# Mutating a nanobody against an RQC P-site tRNA stabilizing factor

The target was a clostridial RQC P-site tRNA stabilizing factor, possibly a single domain of the full protein. The site lay near its C-terminus, where a loop runs into a short helical stretch.

Target sequence: MRLDKFLKVSRIIKRRSVANELCDGGRVAVNGRTAKASYKVEVGDNIVVTIGDRVDSFEVLSTVERPGKEAAALMFKKV

Starting nanobody (VHH) sequence: QVQLQESGGGLVQAGGSLRLSCAASGYTLSKGIPGWYRQAPGKEREFVAAINSLGITKYADSVKGRFTISRDNAKNTVYLQMNSLKPEDTAVYYCAAEPPGPGGKNYWGQGTQVTVSS

Modelled complex:
Amino acid sequence: MRLDKFLKVSRIIKRRSVANELCDGGRVAVNGRTAKASYKVEVGDNIVVTIGDRVDSFEVLSTVERPGKEAAALMFKKV
Amino acid sequence: QVQLQESGGGLVQAGGSLRLSCAASGYTLSKGIPGWYRQAPGKEREFVAAINSLGITKYADSVKGRFTISRDNAKNTVYLQMNSLKPEDTAVYYCAAEPPGPGGKNYWGQGTQVTVSS
Repeated sequence: MRLDKFLKVSRIIKRRSVANELCDGGRVAVNGRTAKASYKVEVGDNIVVTIGDRVDSFEVLSTVERPGKEAAALMFKKV
Repeated sequence: QVQLQESGGGLVQAGGSLRLSCAASGYTLSKGIPGWYRQAPGKEREFVAAINSLGITKYADSVKGRFTISRDNAKNTVYLQMNSLKPEDTAVYYCAAEPPGPGGKNYWGQGTQVTVSS
């Protein structure tokens, strides 16, 4: 699953276009390295999102394609 | 074709227990986030519980401590153990699956009736 899609379907980022812009702007790192929107997310990856002064860290638990709202919350854990 | 079959519903007195089962075919439940939802007469379908591929669970606040979701990967089956049942738990209980891949959807079973008498 693409990184921008993962951020959107997991509901970490509400809009896919915003997730894409954050990746292209260098605001998203995977396993300690800045990642492009096309990066292929895998279970166990550590994702760090920086928006202004906020830094949020997540571990990827699942990459199902079309989660409902409650299943989306089970795709990651906040670290 | 994804198919889900719920079973284990019935009539039970308040304080009693039931175990629901959901057997899947055409989809490997351990690869998704299967769950249970319920719908009481005149109400919208509501979330009850879900379990991910790592065994991490989520519950609705109204069932925490009373209901337990689990799965048996060898049987491709997910369970809902319902303890300390209350009349407000009366509903049709639906299993849901979320298959991976581009054609993935929420698939629903036919539902199983749970009736809790006071």

Residues are numbered sequentially along each chain, not by an antibody scheme, and all mutations were in the nanobody. Every structure and every change in binding was predicted by computation, and none was confirmed by measurement.

In the starting model, Ile33 of CDR1 lay against target Val64, Ala71 and Leu74, and framework Phe47 against target Glu70. In CDR2, Asn52 hydrogen-bonded to the backbone of target Leu74, Leu54 and Ile56 met target Leu61, and Lys58 rested on target Glu70 and Leu74. CDR3 reached the target loop through Glu98 and Gly104. Each mutant was made from the running best and compared with it, beginning with this design.

## Gly101→Arg

If Gly101→Arg went ahead, the running best was predicted to remain the better binder. This CDR3 glycine only grazed target Glu65. Arginine might have paired with that glutamate, but the mutant could not be placed reliably on the target. The loop may have needed glycine's flexibility or small size.

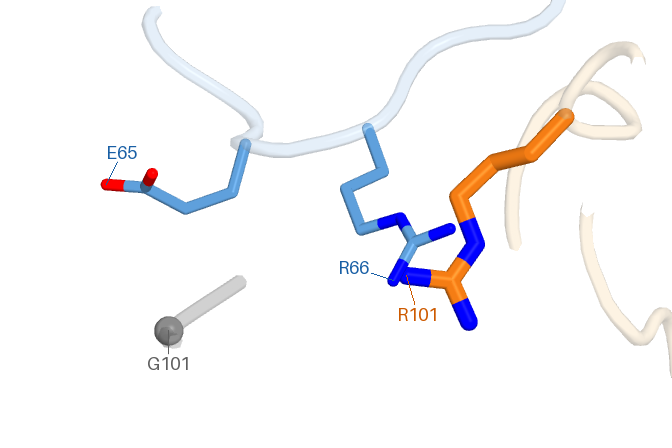
Gly101→Arg laid onto the earlier pose near target Glu65 and Arg66, with the old side chain gray, the new one orange and target residues blue. Each close-up shows one of several predicted models, with close polar atoms joined by dashes; only those that persist from model to model count as bonds in the text.

## Pro102→Lys

With Pro102→Lys, the modelled association with the target seemed to hold. The CDR3 proline had brushed target Glu65, whereas lysine found no lasting partner, and binder Ile33 lost touch with target Val64. A positive charge near the glutamate apparently offered nothing, and the mutation was not kept.

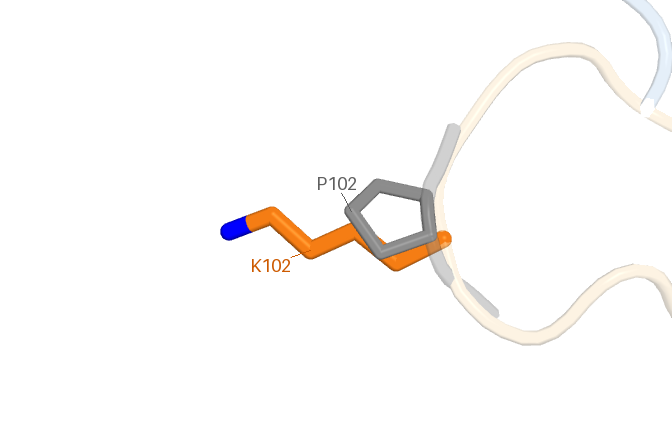
Pro102→Lys, with the old binder laid onto the new pose and no target residue close enough to draw.

## Asn52→Met

The computed result for Asn52→Met was weaker binding. Asparagine in CDR2 had hydrogen-bonded to the backbone of target Leu74. Methionine is longer and has no amide with which to replace that bond, which may explain why no dependable complex emerged.

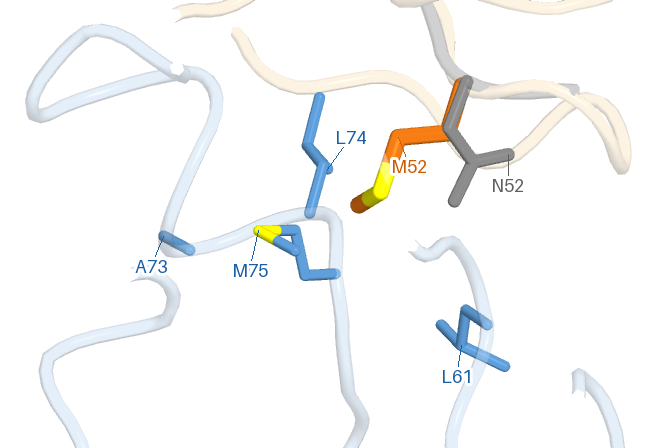
Asn52→Met laid onto the earlier pose near target Leu61, Ala73, Leu74 and Met75.

## Glu98→Ile

Glu98→Ile was predicted to leave binding about as it was. The CDR3 glutamate had rested on target Pro67, and isoleucine covered both Pro67 and Val64. Binder Ile56 gained target Leu74, but binder Ile33 lost target Val64. Hydrophobic contact seemed mostly to have been redistributed, and glutamate stayed.

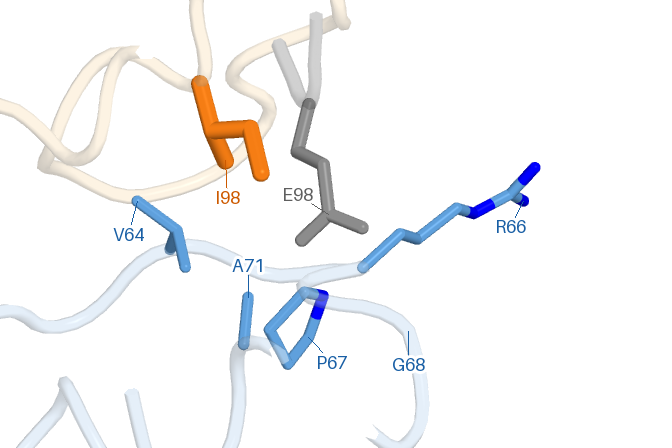
Glu98→Ile beside target Val64, Arg66, Pro67, Gly68 and Ala71.

## Ile51→Phe

Set against the running best, the Ile51→Phe mutant was a weaker binder in the prediction. Ile51, at the base of CDR2, made only marginal contact with target Leu74, and the mutant's placement was uncertain. This side chain usually points into the nanobody core, so a ring may have disturbed the loop's support.

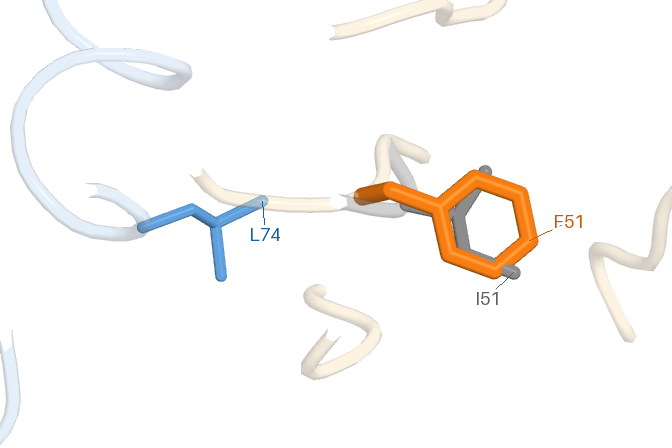
Ile51→Phe laid onto the earlier pose near target Leu74.

## Gly104→Asp

Had Gly104→Asp been adopted, it was expected roughly to match the running best. The backbone of this CDR3 glycine had hydrogen-bonded to target Arg66, while aspartate only skimmed that residue. No salt bridge appeared despite the opposite charges, and the starting design remained the running best.

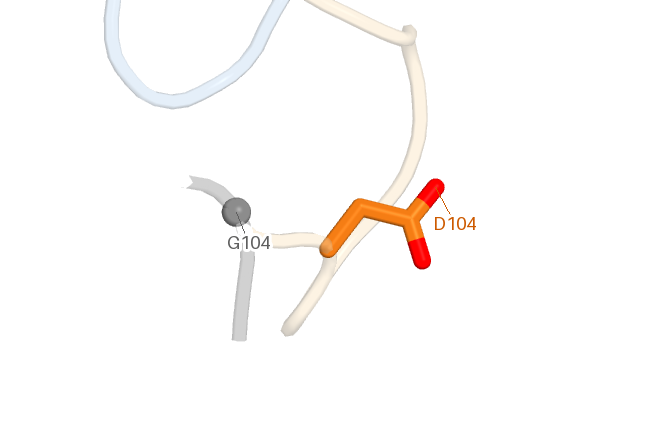
Gly104→Asp, with no target residue close enough to draw.

## Asn52→Val

With Asn52→Val, the predicted association deteriorated. Valine is compact but cannot supply asparagine's side-chain hydrogen bond to the backbone of target Leu74, and no convincing binding mode was found. Taken with methionine, this suggested that lost polarity mattered more than length.

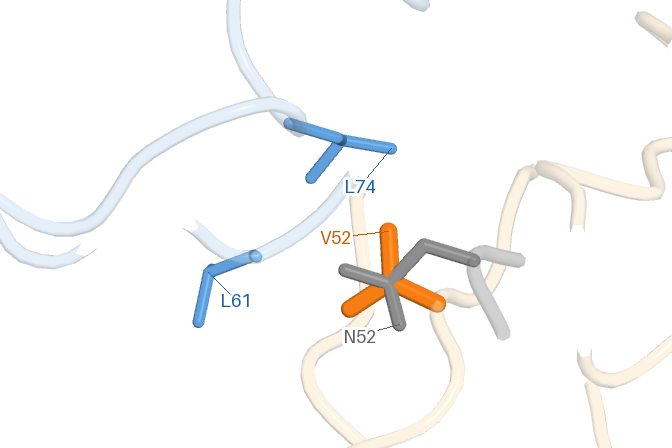
Asn52→Val beside target Leu61 and Leu74.

## Leu54→Phe

For Leu54→Phe, the computation gave tighter binding. Leucine in CDR2 had touched target Leu61, and phenylalanine kept that contact while reaching target Val43. Binder Ile56 also settled against target Leu74. The flat ring probably covered the nonpolar patch formed by Val43 and Leu61 more fully. This mutant became the running best.

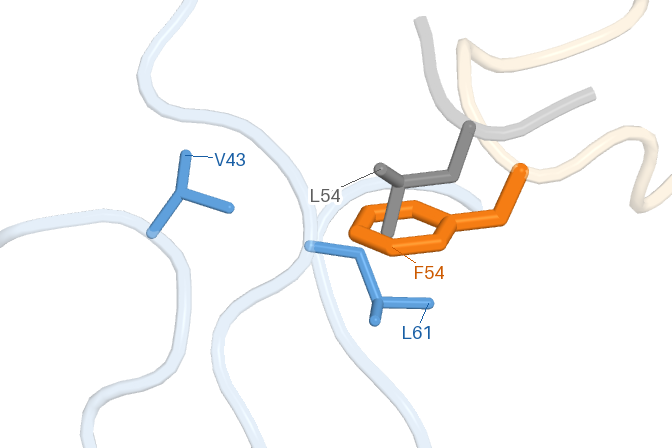
Leu54→Phe beside target Val43 and Leu61.

## Asn52→Leu

What Asn52→Leu did to predicted binding was weaken it greatly. In the running best, Asn52 both lay against target Leu74 and hydrogen-bonded to its backbone. Leucine resembles asparagine in shape but lacks its polar atoms, and the complex could no longer be modelled with confidence. This close comparison again pointed to the amide.

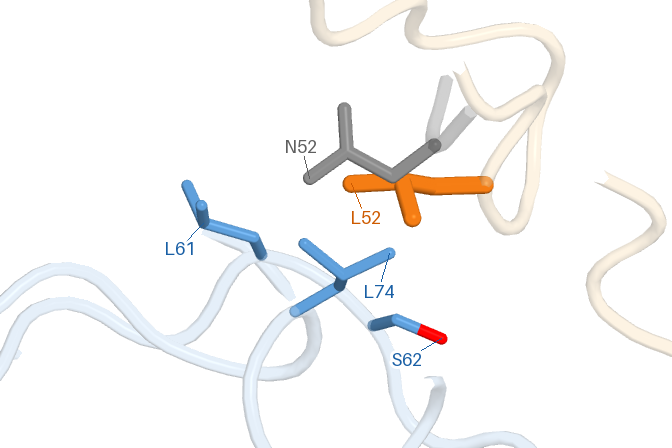
Asn52→Leu beside target Leu61, Ser62 and Leu74.

## Glu98→Trp

The Glu98→Trp mutant was computed to be a much weaker binder than the running best. Glu98 now lay against target Val64, and tryptophan left the binder without a reliable orientation. Since isoleucine had been tolerated in the starting design, the indole's bulk was a likelier cause than the loss of charge.

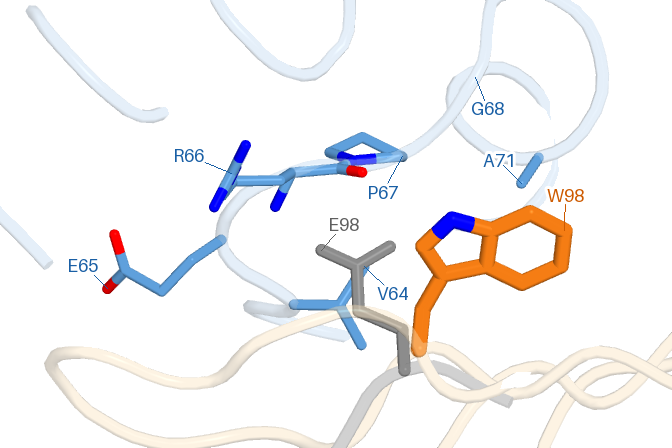
Glu98→Trp beside target Val64, Glu65, Arg66, Pro67, Gly68 and Ala71.

## Phe54→Trp

If Phe54→Trp went ahead, the running best was predicted to be by far the better binder. Phenylalanine spanned target Val43 and Leu61, but tryptophan yielded no trustworthy arrangement. The patch seemed to have a size limit, with phenylalanine filling it better than leucine and the fused rings of tryptophan exceeding it.

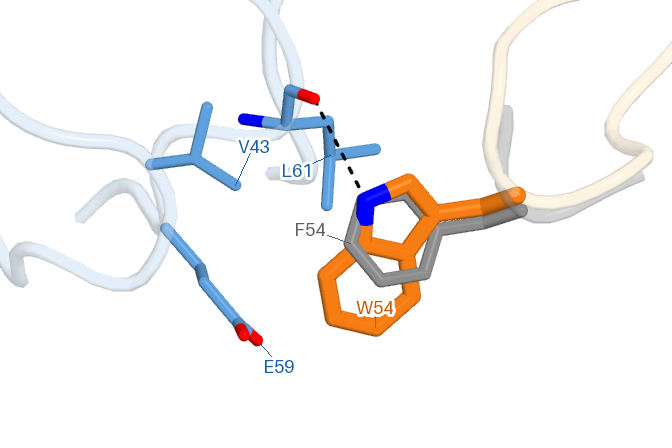
Phe54→Trp beside target Val43, Glu59 and Leu61.

## Gly32→Tyr

With Gly32→Tyr, the modelled association deteriorated sharply. This CDR1 glycine just reached target Val64, and the mutant did not dock convincingly. Tyrosine may have crowded the target loop or altered the backbone beside binder Ile33.

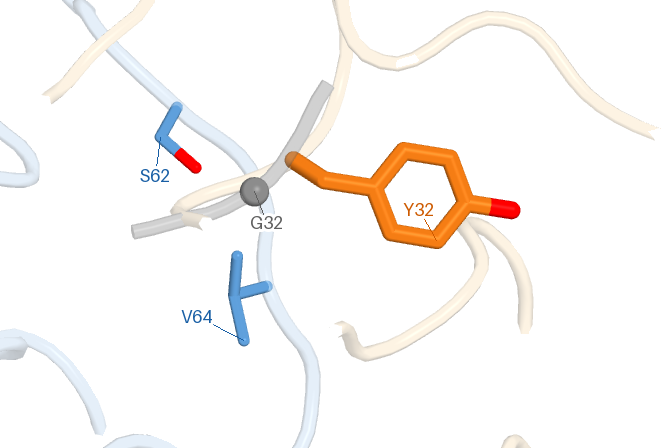
Gly32→Tyr beside target Ser62 and Val64.

## Ala50→Trp

Computed binding for Ala50→Trp was far weaker. Ala50, at the start of CDR2, lightly touched target Leu74, and the mutant's position on the target was unresolved. The slight contact probably did not mean spare room, since neighbouring binder residues already surrounded that leucine.

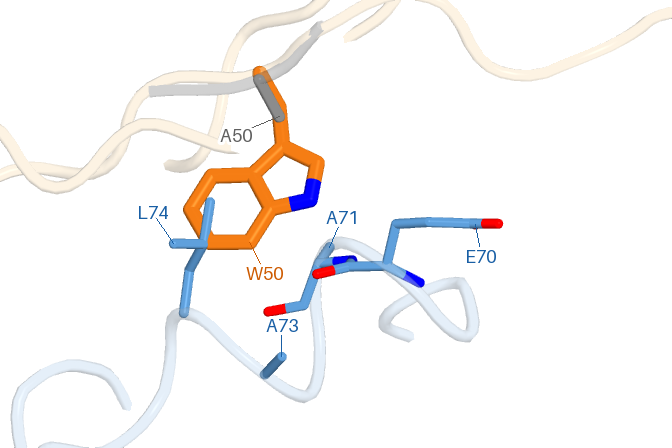
Ala50→Trp laid onto the earlier pose near target Glu70, Ala71, Ala73 and Leu74.

## Gly104→Ala

Gly104→Ala was predicted to strengthen binding greatly. In the running best, Gly104 merely grazed target Glu65. Alanine pressed against that residue and hydrogen-bonded through its backbone to target Arg66. Binder Pro99 gained a main-chain hydrogen bond with the backbone of target Glu65, binder Glu98 bonded to the backbone of target Gly68, and binder Lys58 reached target Ala73. Binder Ile33 gave up target Ala71.

The methyl group may have steadied CDR3 in a shape that matched the target loop. Aspartate had brought no gain in the starting design, so a small, uncharged side chain seemed to matter beyond simply replacing glycine. The mutant, carrying Leu54→Phe + Gly104→Ala, became the running best.

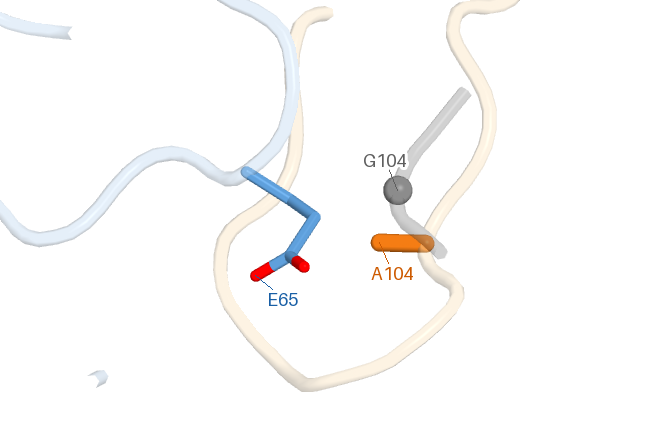
Gly104→Ala beside target Glu65.

## Lys105→Glu

Beside the running best, the Lys105→Glu mutant was a weaker predicted binder. The CDR3 lysine had only brushed target Arg66, and glutamate made no persistent contact despite its complementary charge. Binder Ile33 regained target Ala71, but hydrogen bonds from binder Pro99 and Asn106 to the backbones of target Glu65 and Arg66, respectively, disappeared. The charge reversal probably unsettled the pairing of the loops.

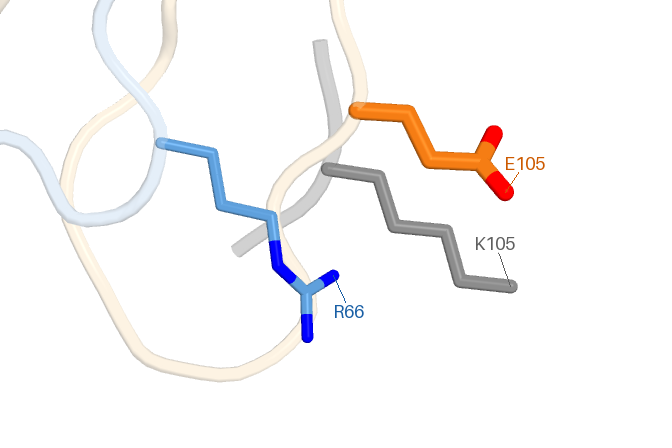
Lys105→Glu beside target Arg66.

## Pro34→Asp

If Pro34→Asp went ahead, the running best was expected to be outperformed. Neither proline nor aspartate at this CDR1 position made sustained contact with the target, although binder Gly103 gained a backbone hydrogen bond to target Glu65. Direct contacts did not explain the result, and an indirect adjustment of CDR3 was one possibility. The mutation was carried forward into a new running best.

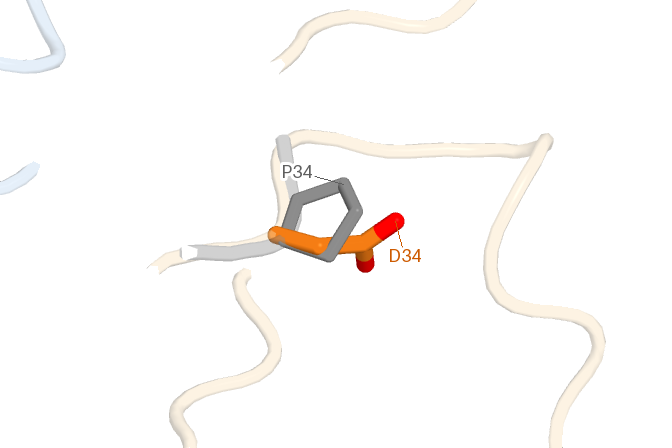
Pro34→Asp, with no target residue close enough to draw.

## Ala50→Thr

With Ala50→Thr, the predicted association deteriorated severely. Alanine now skimmed target Ala71 and Leu74, and even threonine's modest enlargement left no well-defined complex. Its branched, partly polar side chain may have fitted poorly into this close, nonpolar space.

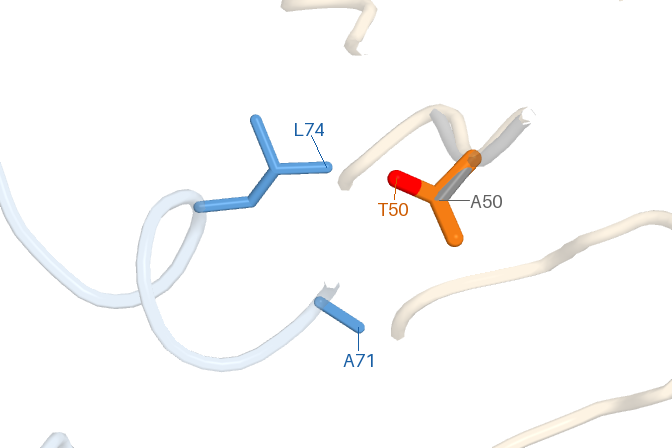
Ala50→Thr laid onto the earlier pose near target Ala71 and Leu74.

## Ala50→Pro

The calculation for Ala50→Pro gave much weaker binding. Where alanine had skimmed target Ala71 and Leu74, proline sat against target Glu70 and Leu74, and binder Ile33 recovered target Ala71. However, binder Asn52 and Ile56 lost their packing on target Leu74, and binder Lys58 lost target Glu70. Proline appeared to gain contact at its neighbours' expense, perhaps also distorting the strand. Like tryptophan and threonine, it suggested little room beyond a methyl group.

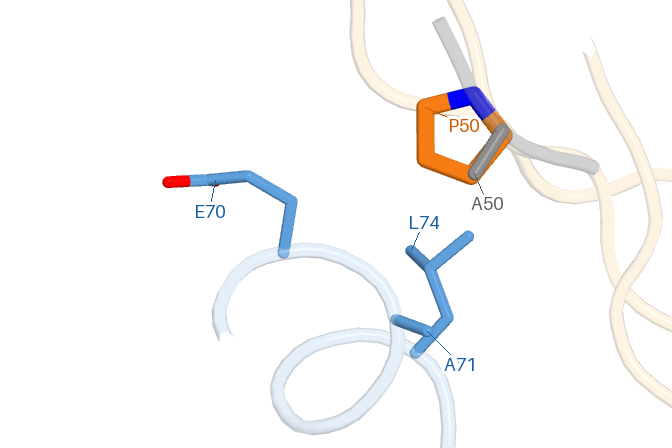
Ala50→Pro beside target Glu70, Ala71 and Leu74.

## Pro34→Asp + Leu54→Phe + Gly104→Ala

The best design overall combined these mutations. It was predicted to bind far better than the starting nanobody, and its interface was modelled with confidence.

Final sequence: QVQLQESGGGLVQAGGSLRLSCAASGYTLSKGIDGWYRQAPGKEREFVAAINSFGITKYADSVKGRFTISRDNAKNTVYLQMNSLKPEDTAVYYCAAEPPGPGAKNYWGQGTQVTVSS

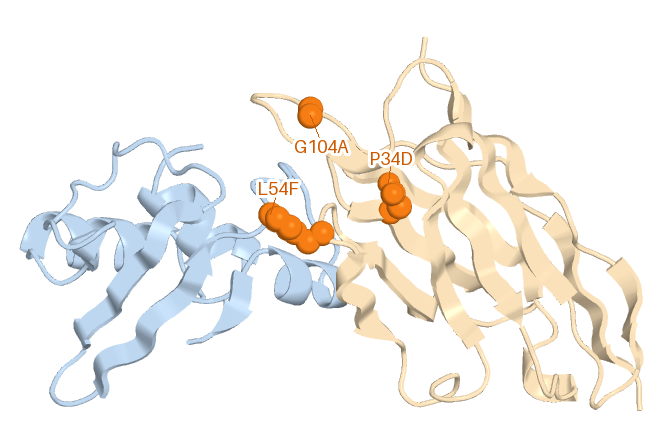
The whole final complex, with the target pale blue, the binder pale orange and side chains that differ from the start shown as orange spheres.

## What the target wanted from a binder

The predictions favored close, mostly nonpolar packing around target Leu74, supplied by binder Ile33, Asn52, Ile56 and Lys58. Ile33 also covered target Val64, while Phe47 and Lys58 lay against target Glu70. Binder position 52 did best with asparagine, whose amide reached the Leu74 backbone, and position 50 with alanine. At position 54, phenylalanine suited the target's Val43 and Leu61 patch better than leucine or tryptophan.

Along the target loop from Glu65 to Gly68, the models favored hydrogen bonds, many involving backbone atoms, from binder Glu98, Pro99, Gly103, Ala104 and Asn106. A small alanine at 104 supported this arrangement, as apparently did keeping Lys105. Aspartate at 34 helped without a steady contact of its own.

The predictions argued against hydrophobic replacements for binder Asn52, larger residues at 50, and bulky side chains at 32, 51, 98 and 101. Charges placed near target Glu65 or Arg66 brought no predicted gain. The favored binder had side chains sized to the available space and a CDR3 shaped to follow the target's backbone.